The target is the phosphocarrier protein HPr of the phosphotransferase system, from Spirochaetaceae.

Target sequence: MREKTITLTNPKGIHARPSAMILKTAENYQSSIQLIKEGEVADAGDIMAILSLGAMHGDEITIRADGPDEDAAIEHLLEVFARRFDDD

Starting antibody Fv, numbered sequentially along each chain: VH: QVQLVQSGAEVKKPGSSVKVSCKASGGSISDLGVSWVRQAPGQGLEWMGGIAPILGSTNYAQKFQGRVTITADESTSTAYMELSSLRSEDTAVYYCARDDFRVFRGRIIFGSDLDIWGQGTTVTVSS VL: QSALTQPASVSASPGQSITISCTGTSSDIGYGNFVSWYQQHPGKAPKLLIFDVNLRASGVSHRFSGSKSGNTASLTISGLQAEDEADYYCASANSDAGWVFGTGTKVTVL

Structure prediction before any mutation:
Amino acid sequence: MREKTITLTNPKGIHARPSAMILKTAENYQSSIQLIKEGEVADAGDIMAILSLGAMHGDEITIRADGPDEDAAIEHLLEVFARRFDDD
Amino acid sequence: QVQLVQSGAEVKKPGSSVKVSCKASGGSISDLGVSWVRQAPGQGLEWMGGIAPILGSTNYAQKFQGRVTITADESTSTAYMELSSLRSEDTAVYYCARDDFRVFRGRIIFGSDLDIWGQGTTVTVSS
Amino acid sequence: QSALTQPASVSASPGQSITISCTGTSSDIGYGNFVSWYQQHPGKAPKLLIFDVNLRASGVSHRFSGSKSGNTASLTISGLQAEDEADYYCASANSDAGWVFGTGTKVTVL
Repeated sequence: MREKTITLTNPKGIHARPSAMILKTAENYQSSIQLIKEGEVADAGDIMAILSLGAMHGDEITIRADGPDEDAAIEHLLEVFARRFDDD
Repeated sequence: QVQLVQSGAEVKKPGSSVKVSCKASGGSISDLGVSWVRQAPGQGLEWMGGIAPILGSTNYAQKFQGRVTITADESTSTAYMELSSLRSEDTAVYYCARDDFRVFRGRIIFGSDLDIWGQGTTVTVSS
Repeated sequence: QSALTQPASVSASPGQSITISCTGTSSDIGYGNFVSWYQQHPGKAPKLLIFDVNLRASGVSHRFSGSKSGNTASLTISGLQAEDEADYYCASANSDAGWVFGTGTKVTVL
């Protein structure tokens, strides 16, 4: 299992488009992937759960991956967050 | 850059239906929602409803419930709005807009972030 | 599903500041923090200015700011310019009806 905590930098937070990007990114991996905000856990395969986090600019998010490709999954998701979901 | 291109102007008789298309180019609608907003001549904006294809969910404003149907075809990146039983009061410009929807208290909130709009489609209902 | 109440018109001279009110109820403006503001020039589609009460959309001037107190939201335009002459609409989530727009405000630059 691998975890990384980041701070959201995109102005809108996690709305529909960021949630879809997280979902689609996670679908490339065999590992179980979760997003955690203030103790709330969202499976990255469940877009309603991701959206329900209500994550905003400046919130801390922990990305957790557990499985055979956990390192690749974490690094890819960290990159997606670092690019701010290709938002400006 | 995503653009929304709508079908052309329509002239309709009372009692008929109209179906307006909204095609996304430079991107897909599968990641986002689409809302429909209309504006009668000299009047304000009025939200009609929205669709979130990734969730298979649709919501309609109460005023249009039973007359409006909003659908999407993800393979063509096209959303549709069909309004039935047309009246002269339905004469308006009909806009589609990309909807970066969210969830609040277990409900989908359409309309909160309509960041890209189609050019509008004029529908005229006259005898 | 009543539209949110806005003043019909507001006017000021270039360089002045104006504030447009948007009054609703606990079922819309008072329901969460889902207030948006749109600018519309004649013959054009609306343009998103503000979302989530006070967040500026991409590329929107810092002269536009939003706020909310109770069941009333406000848009402030500082340093008024000729191109700000347009119609302005607030919009809010509604706990019952999904989403609702305000009545609209025509801004005139004198």

All structures and outcomes here come from computation, and none has been measured experimentally.

Our model suggests that heavy-chain R102G, V103I and G106D together hinder recognition of the target. In CDR-H3, glycine gives up the packing of R102 against target H15. I103 keeps the contacts of V103 with target M48 and L51 but loses S52, while D106 only grazes the surface. Uncovering the histidine may contribute, although no swap is isolated. The starting design remains the template.

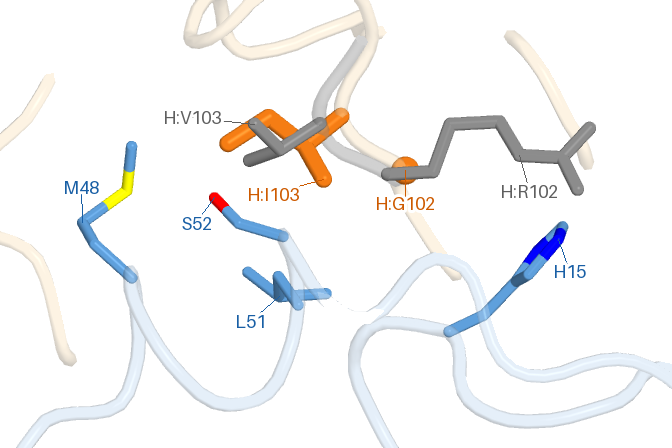
Heavy-chain V103I and R102G beside target H15, M48, L51 and S52, with old side chains gray, new ones orange and target residues blue. Dashes in these pictures mark polar contacts in a single prediction; some don't hold up in repeat predictions, and the text doesn't count them.

The heavy-chain D99P, F101Y and D115F mutant is predicted to bind far worse. In the template, D99 brushes target A16, F101 packs against A16 and shares a backbone hydrogen bond with it, and D115 forms a salt bridge with target K12. The mutant cannot be placed reliably, so its contacts are unknown. Removing a charge partner and stiffening CDR-H3 with proline are both plausible costs.

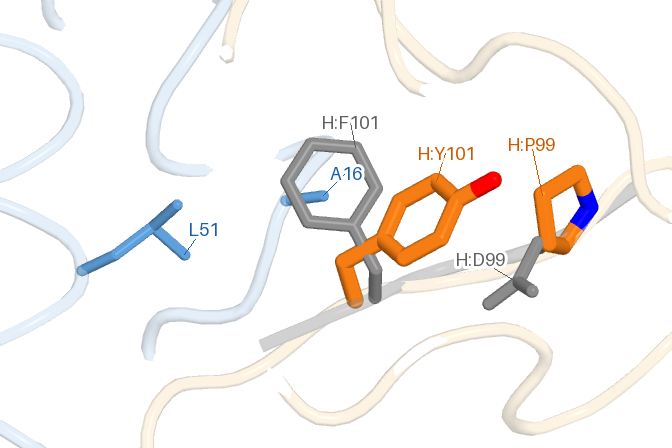
Heavy-chain F101Y and D99P, with target A16 and L51.

Once heavy-chain D99T, F101P and D113Y are made, the binder is expected to grip the target much more loosely than the template does. No dependable binding geometry emerges. Tyrosine cannot replace the salt bridge from D113 to target K12, and proline has no backbone NH, which could disturb the pairing of position 101 with target A16.

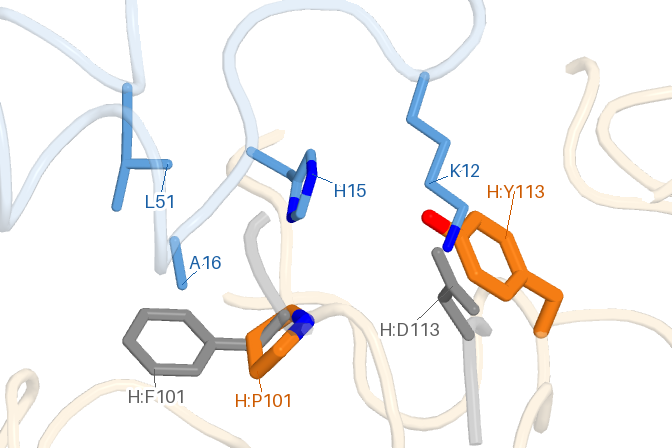
Heavy-chain F101P and D113Y, with target K12, H15, A16 and L51.

Under heavy-chain D99F alone, the modelled interface becomes far weaker, and the binder's position is uncertain. The slight contact between D99 and target A16 does not explain so large a loss. The aspartate may instead support the shape of CDR-H3, which would also fit the poor showing of the mutants carrying proline or threonine here.

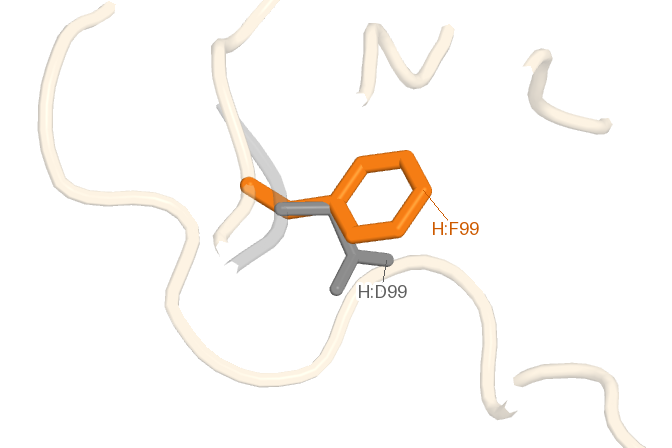
Heavy-chain D99F, with no target residue near enough to be drawn.

The mutant combining heavy-chain R102G and V103I with light-chain W99V is a weaker predicted binder than the template. Its placement is unreliable, and light-chain W99 has no stable target contact to lose. Both mutants with this heavy-chain pair fall behind, which casts suspicion on the changes beside target H15 and the M48/L51 patch without separating them.

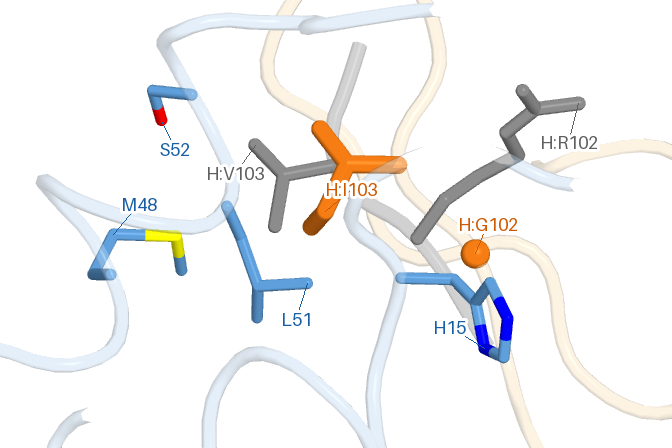
Heavy-chain V103I and R102G, with target H15, M48, L51 and S52.

Computed for heavy-chain L32Y, F101L and D113S: much weaker binding to the target. The template's L32, in CDR-H1, rests against target R17, while F101 sits on target A16 and D113 pairs with target K12. Serine removes a charge and the other swaps reshape the packing, but with no trustworthy model of the complex their shares are unknown.

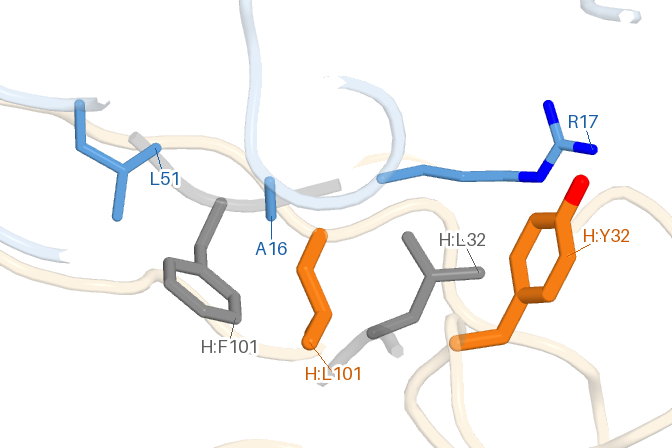
Heavy-chain F101L and L32Y, with target A16, R17 and L51.

Our model suggests that light-chain S58K has little effect on recognition of the target. This CDR-L2 serine skims target D88, and the lysine skims D87 instead. No salt bridge forms despite the opposite charges, perhaps because the target's acidic tail is exposed and mobile. The swap is not kept.

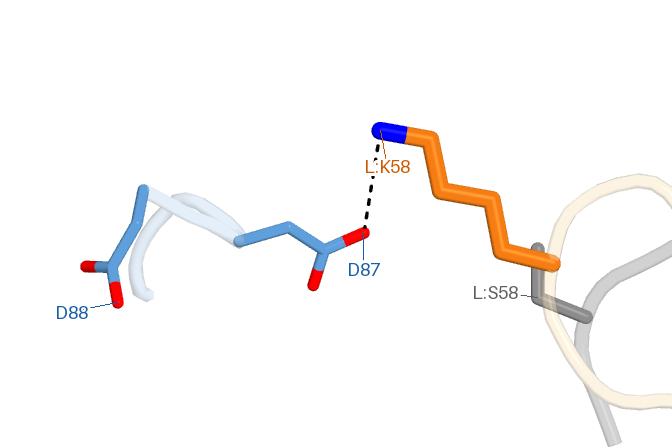
Light-chain S58K, with target D87 and D88.

The heavy-chain I54Y, F101I and D113I mutant binds far worse in the prediction, with no well-defined orientation. In CDR-H2, I54 lies against target A20 and I47, a nonpolar surface that may not accommodate tyrosine. The mutant also removes the ring beside target A16 and one carboxylate at target K12, so the cause is unresolved.

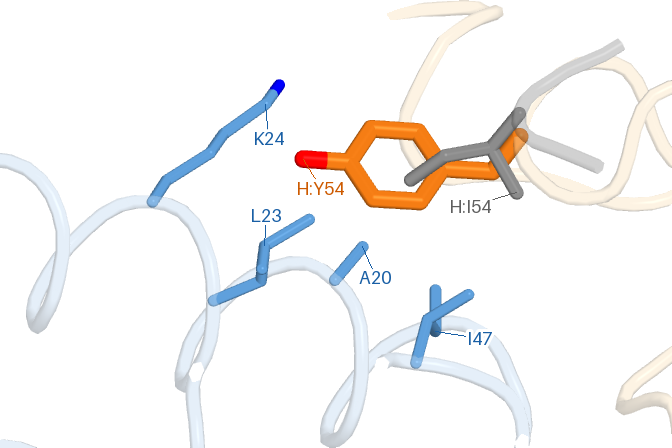
Heavy-chain I54Y, with target A20, L23, K24 and I47.

With heavy-chain S30N, D100S and D115V in place, the predicted grip is far looser than the template's. S30 only brushes target K24, but D100 forms a salt bridge with target K12, packs against H15 and hydrogen-bonds to the backbone of A16 and R17. These backbone groups begin a helix, where a carboxylate is a natural partner. The new contacts cannot be established, but losing this arrangement along with the D115 bridge to K12 is a likely cause.

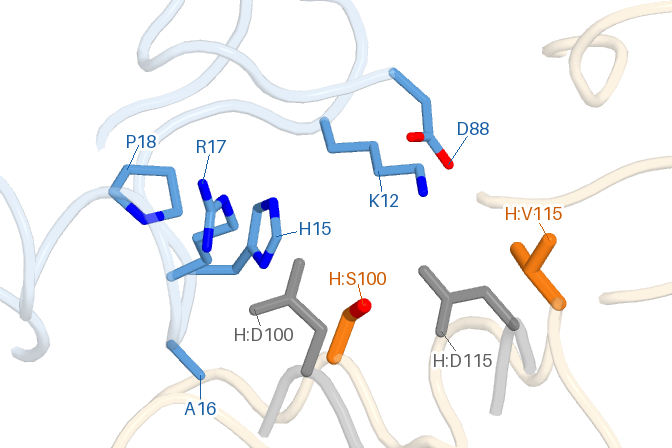
Heavy-chain D100S and D115V, with target K12, H15, A16, R17, P18 and D88.

Under heavy-chain L32E, L55G and D113L, the interface is predicted to weaken. E32 keeps the packing against target R17 and adds a salt bridge, and heavy-chain I108 reaches target M48. However, glycine abandons the contacts of heavy-chain L55 with target I47 and M48, and L113 lies against target K12 and H15 without a charge pair. Heavy-chain D31 also stops packing against target K24. The new bridge apparently does not offset these losses.

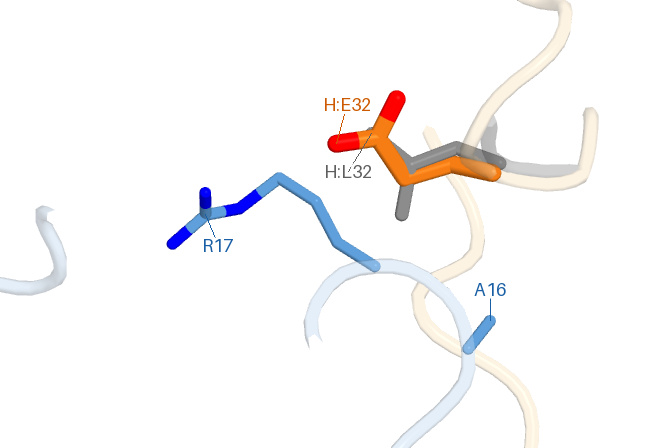
Heavy-chain L32E, with target A16 and R17.

The heavy-chain D100E, R102P and D115G mutant is expected to be a much weaker binder than the template. It has no credible docked structure. Glutamate keeps the charge of D100 but may be too long for its hydrogen bonds to the target backbone. Proline constrains the loop beside target H15, and glycine removes a partner for target K12.

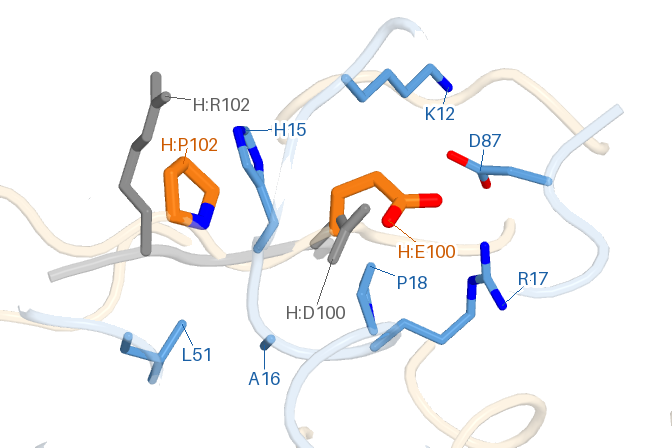
Heavy-chain D100E and R102P, with target K12, H15, A16, R17, P18, L51 and D87.

Computed for heavy-chain L32A and R102V with light-chain F51M: tighter binding to the target. V102 still packs against target H15, unlike the earlier glycine, and sheds a positive charge near a basic surface. The light-chain framework residue M51 keeps the phenylalanine's contact with target K12, and light-chain L55 now packs against target P11 and K12.

There are apparent costs as well. A32 leaves target R17 and only grazes A16, heavy-chain D31 loses packing against target A20 and K24, and heavy-chain R98 approaches the like-charged R17. A better fit around K12 may outweigh these, though no single swap can be credited. This mutant becomes the template.

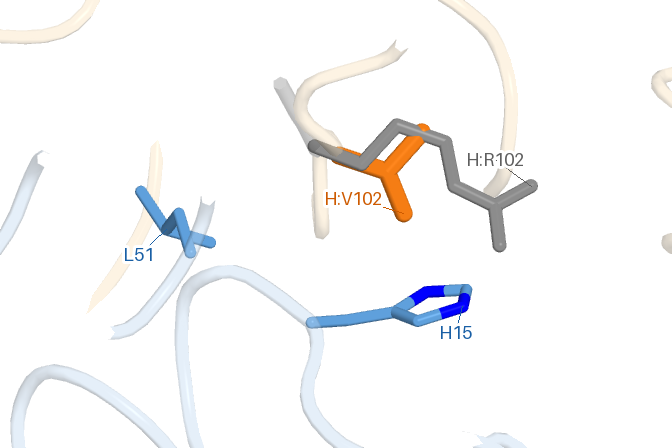
Heavy-chain R102V, with target H15 and L51.

Our model suggests that heavy-chain S112Y enhances recognition of the target. The serine makes no lasting contact, whereas the tyrosine ring packs against target H15. Heavy-chain D113 gains a hydrogen bond to H15, and heavy-chain D115 forms a salt bridge with target K12, as it does in the starting design. The ring may help both directly and by positioning the nearby aspartates. The swap joins the template.

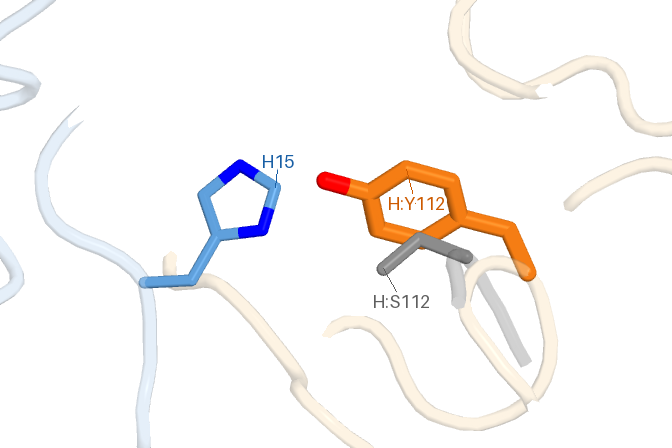
Heavy-chain S112Y, with target H15.

The light-chain L55I mutant is predicted to bind worse. Leucine at this CDR-L2 position touches both target P11 and K12, while isoleucine touches only P11. Because the two are alike in size and polarity, the earlier branching of isoleucine probably costs it the reach to the lysine. The template keeps leucine.

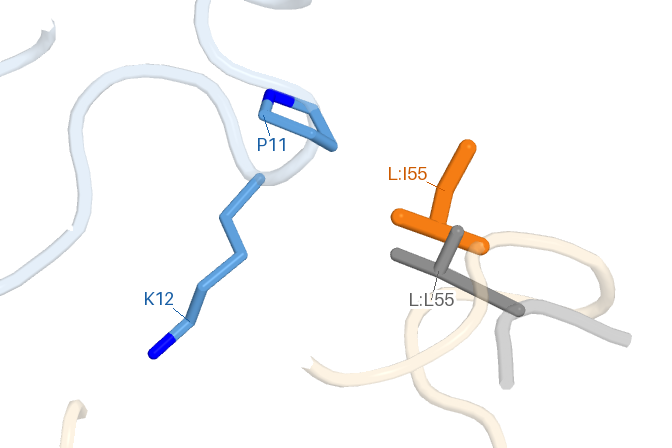
Light-chain L55I, with target P11 and K12.

Once heavy-chain G106N and light-chain G98R and W99N are made, the binder is expected to hold the target more tightly than the template does. N106 grazes target M48 and S52, where glycine grazes only M48. Neither CDR-L3 position makes a stable target contact before or after, and heavy-chain Y112 loses its packing against target H15. The contacts do not explain the gain, which may arise indirectly through loop shape. All three swaps are kept.

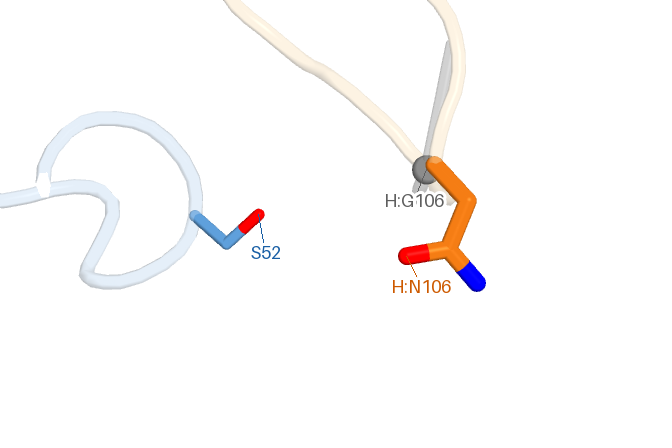
Heavy-chain G106N, with target S52.

This mutant is the best design overall, with a confidently modelled interface and far better predicted binding than the start. It carries heavy-chain L32A, R102V, G106N and S112Y, and light-chain F51M, G98R and W99N.

Final sequence: VH: QVQLVQSGAEVKKPGSSVKVSCKASGGSISDAGVSWVRQAPGQGLEWMGGIAPILGSTNYAQKFQGRVTITADESTSTAYMELSSLRSEDTAVYYCARDDFVVFRNRIIFGYDLDIWGQGTTVTVSS VL: QSALTQPASVSASPGQSITISCTGTSSDIGYGNFVSWYQQHPGKAPKLLIMDVNLRASGVSHRFSGSKSGNTASLTISGLQAEDEADYYCASANSDARNVFGTGTKVTVL

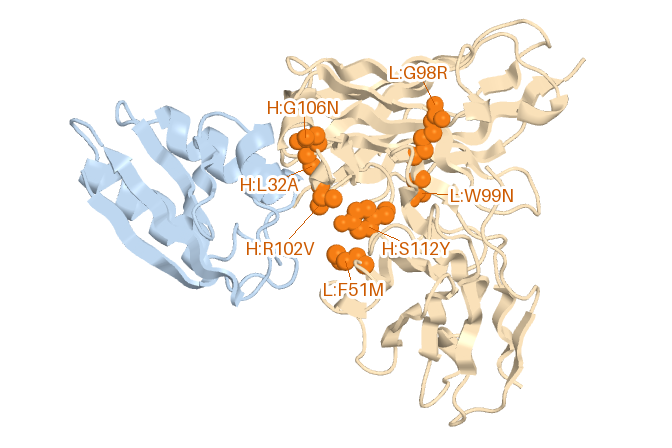
The final complex, with the target pale blue, the binder pale orange and side chains that differ from the start as orange spheres.

The predictions favor a binder that surrounds target K12 with carboxylates from heavy-chain D100, D113 and D115, and with nonpolar packing from light-chain M51 and L55. Heavy-chain D100 also engages the backbone of target A16 and R17, while heavy-chain F101 pairs with the A16 backbone and packs against target A16 and L51. Target H15 suits a compact nonpolar neighbor in heavy-chain V102 and a hydrogen-bond partner in heavy-chain D113. Tyrosine helps at heavy-chain 112, although its contact with H15 does not persist.

The target's nonpolar surface at A20, L23, I47, M48 and L51 is matched by aliphatic heavy-chain I54, L55 and V103. At the rim, heavy-chain S30 and D31 offer polar partners to target K24, and light-chain S58 hydrogen-bonds to target D88.

The clearest swaps to avoid are heavy-chain D99F and light-chain L55I, each unfavorable on its own. The predictions also disfavor replacing heavy-chain F101 or the aspartates around target K12, and placing glycine at heavy-chain 55 or glycine or proline at heavy-chain 102, though that evidence comes only from combined swaps.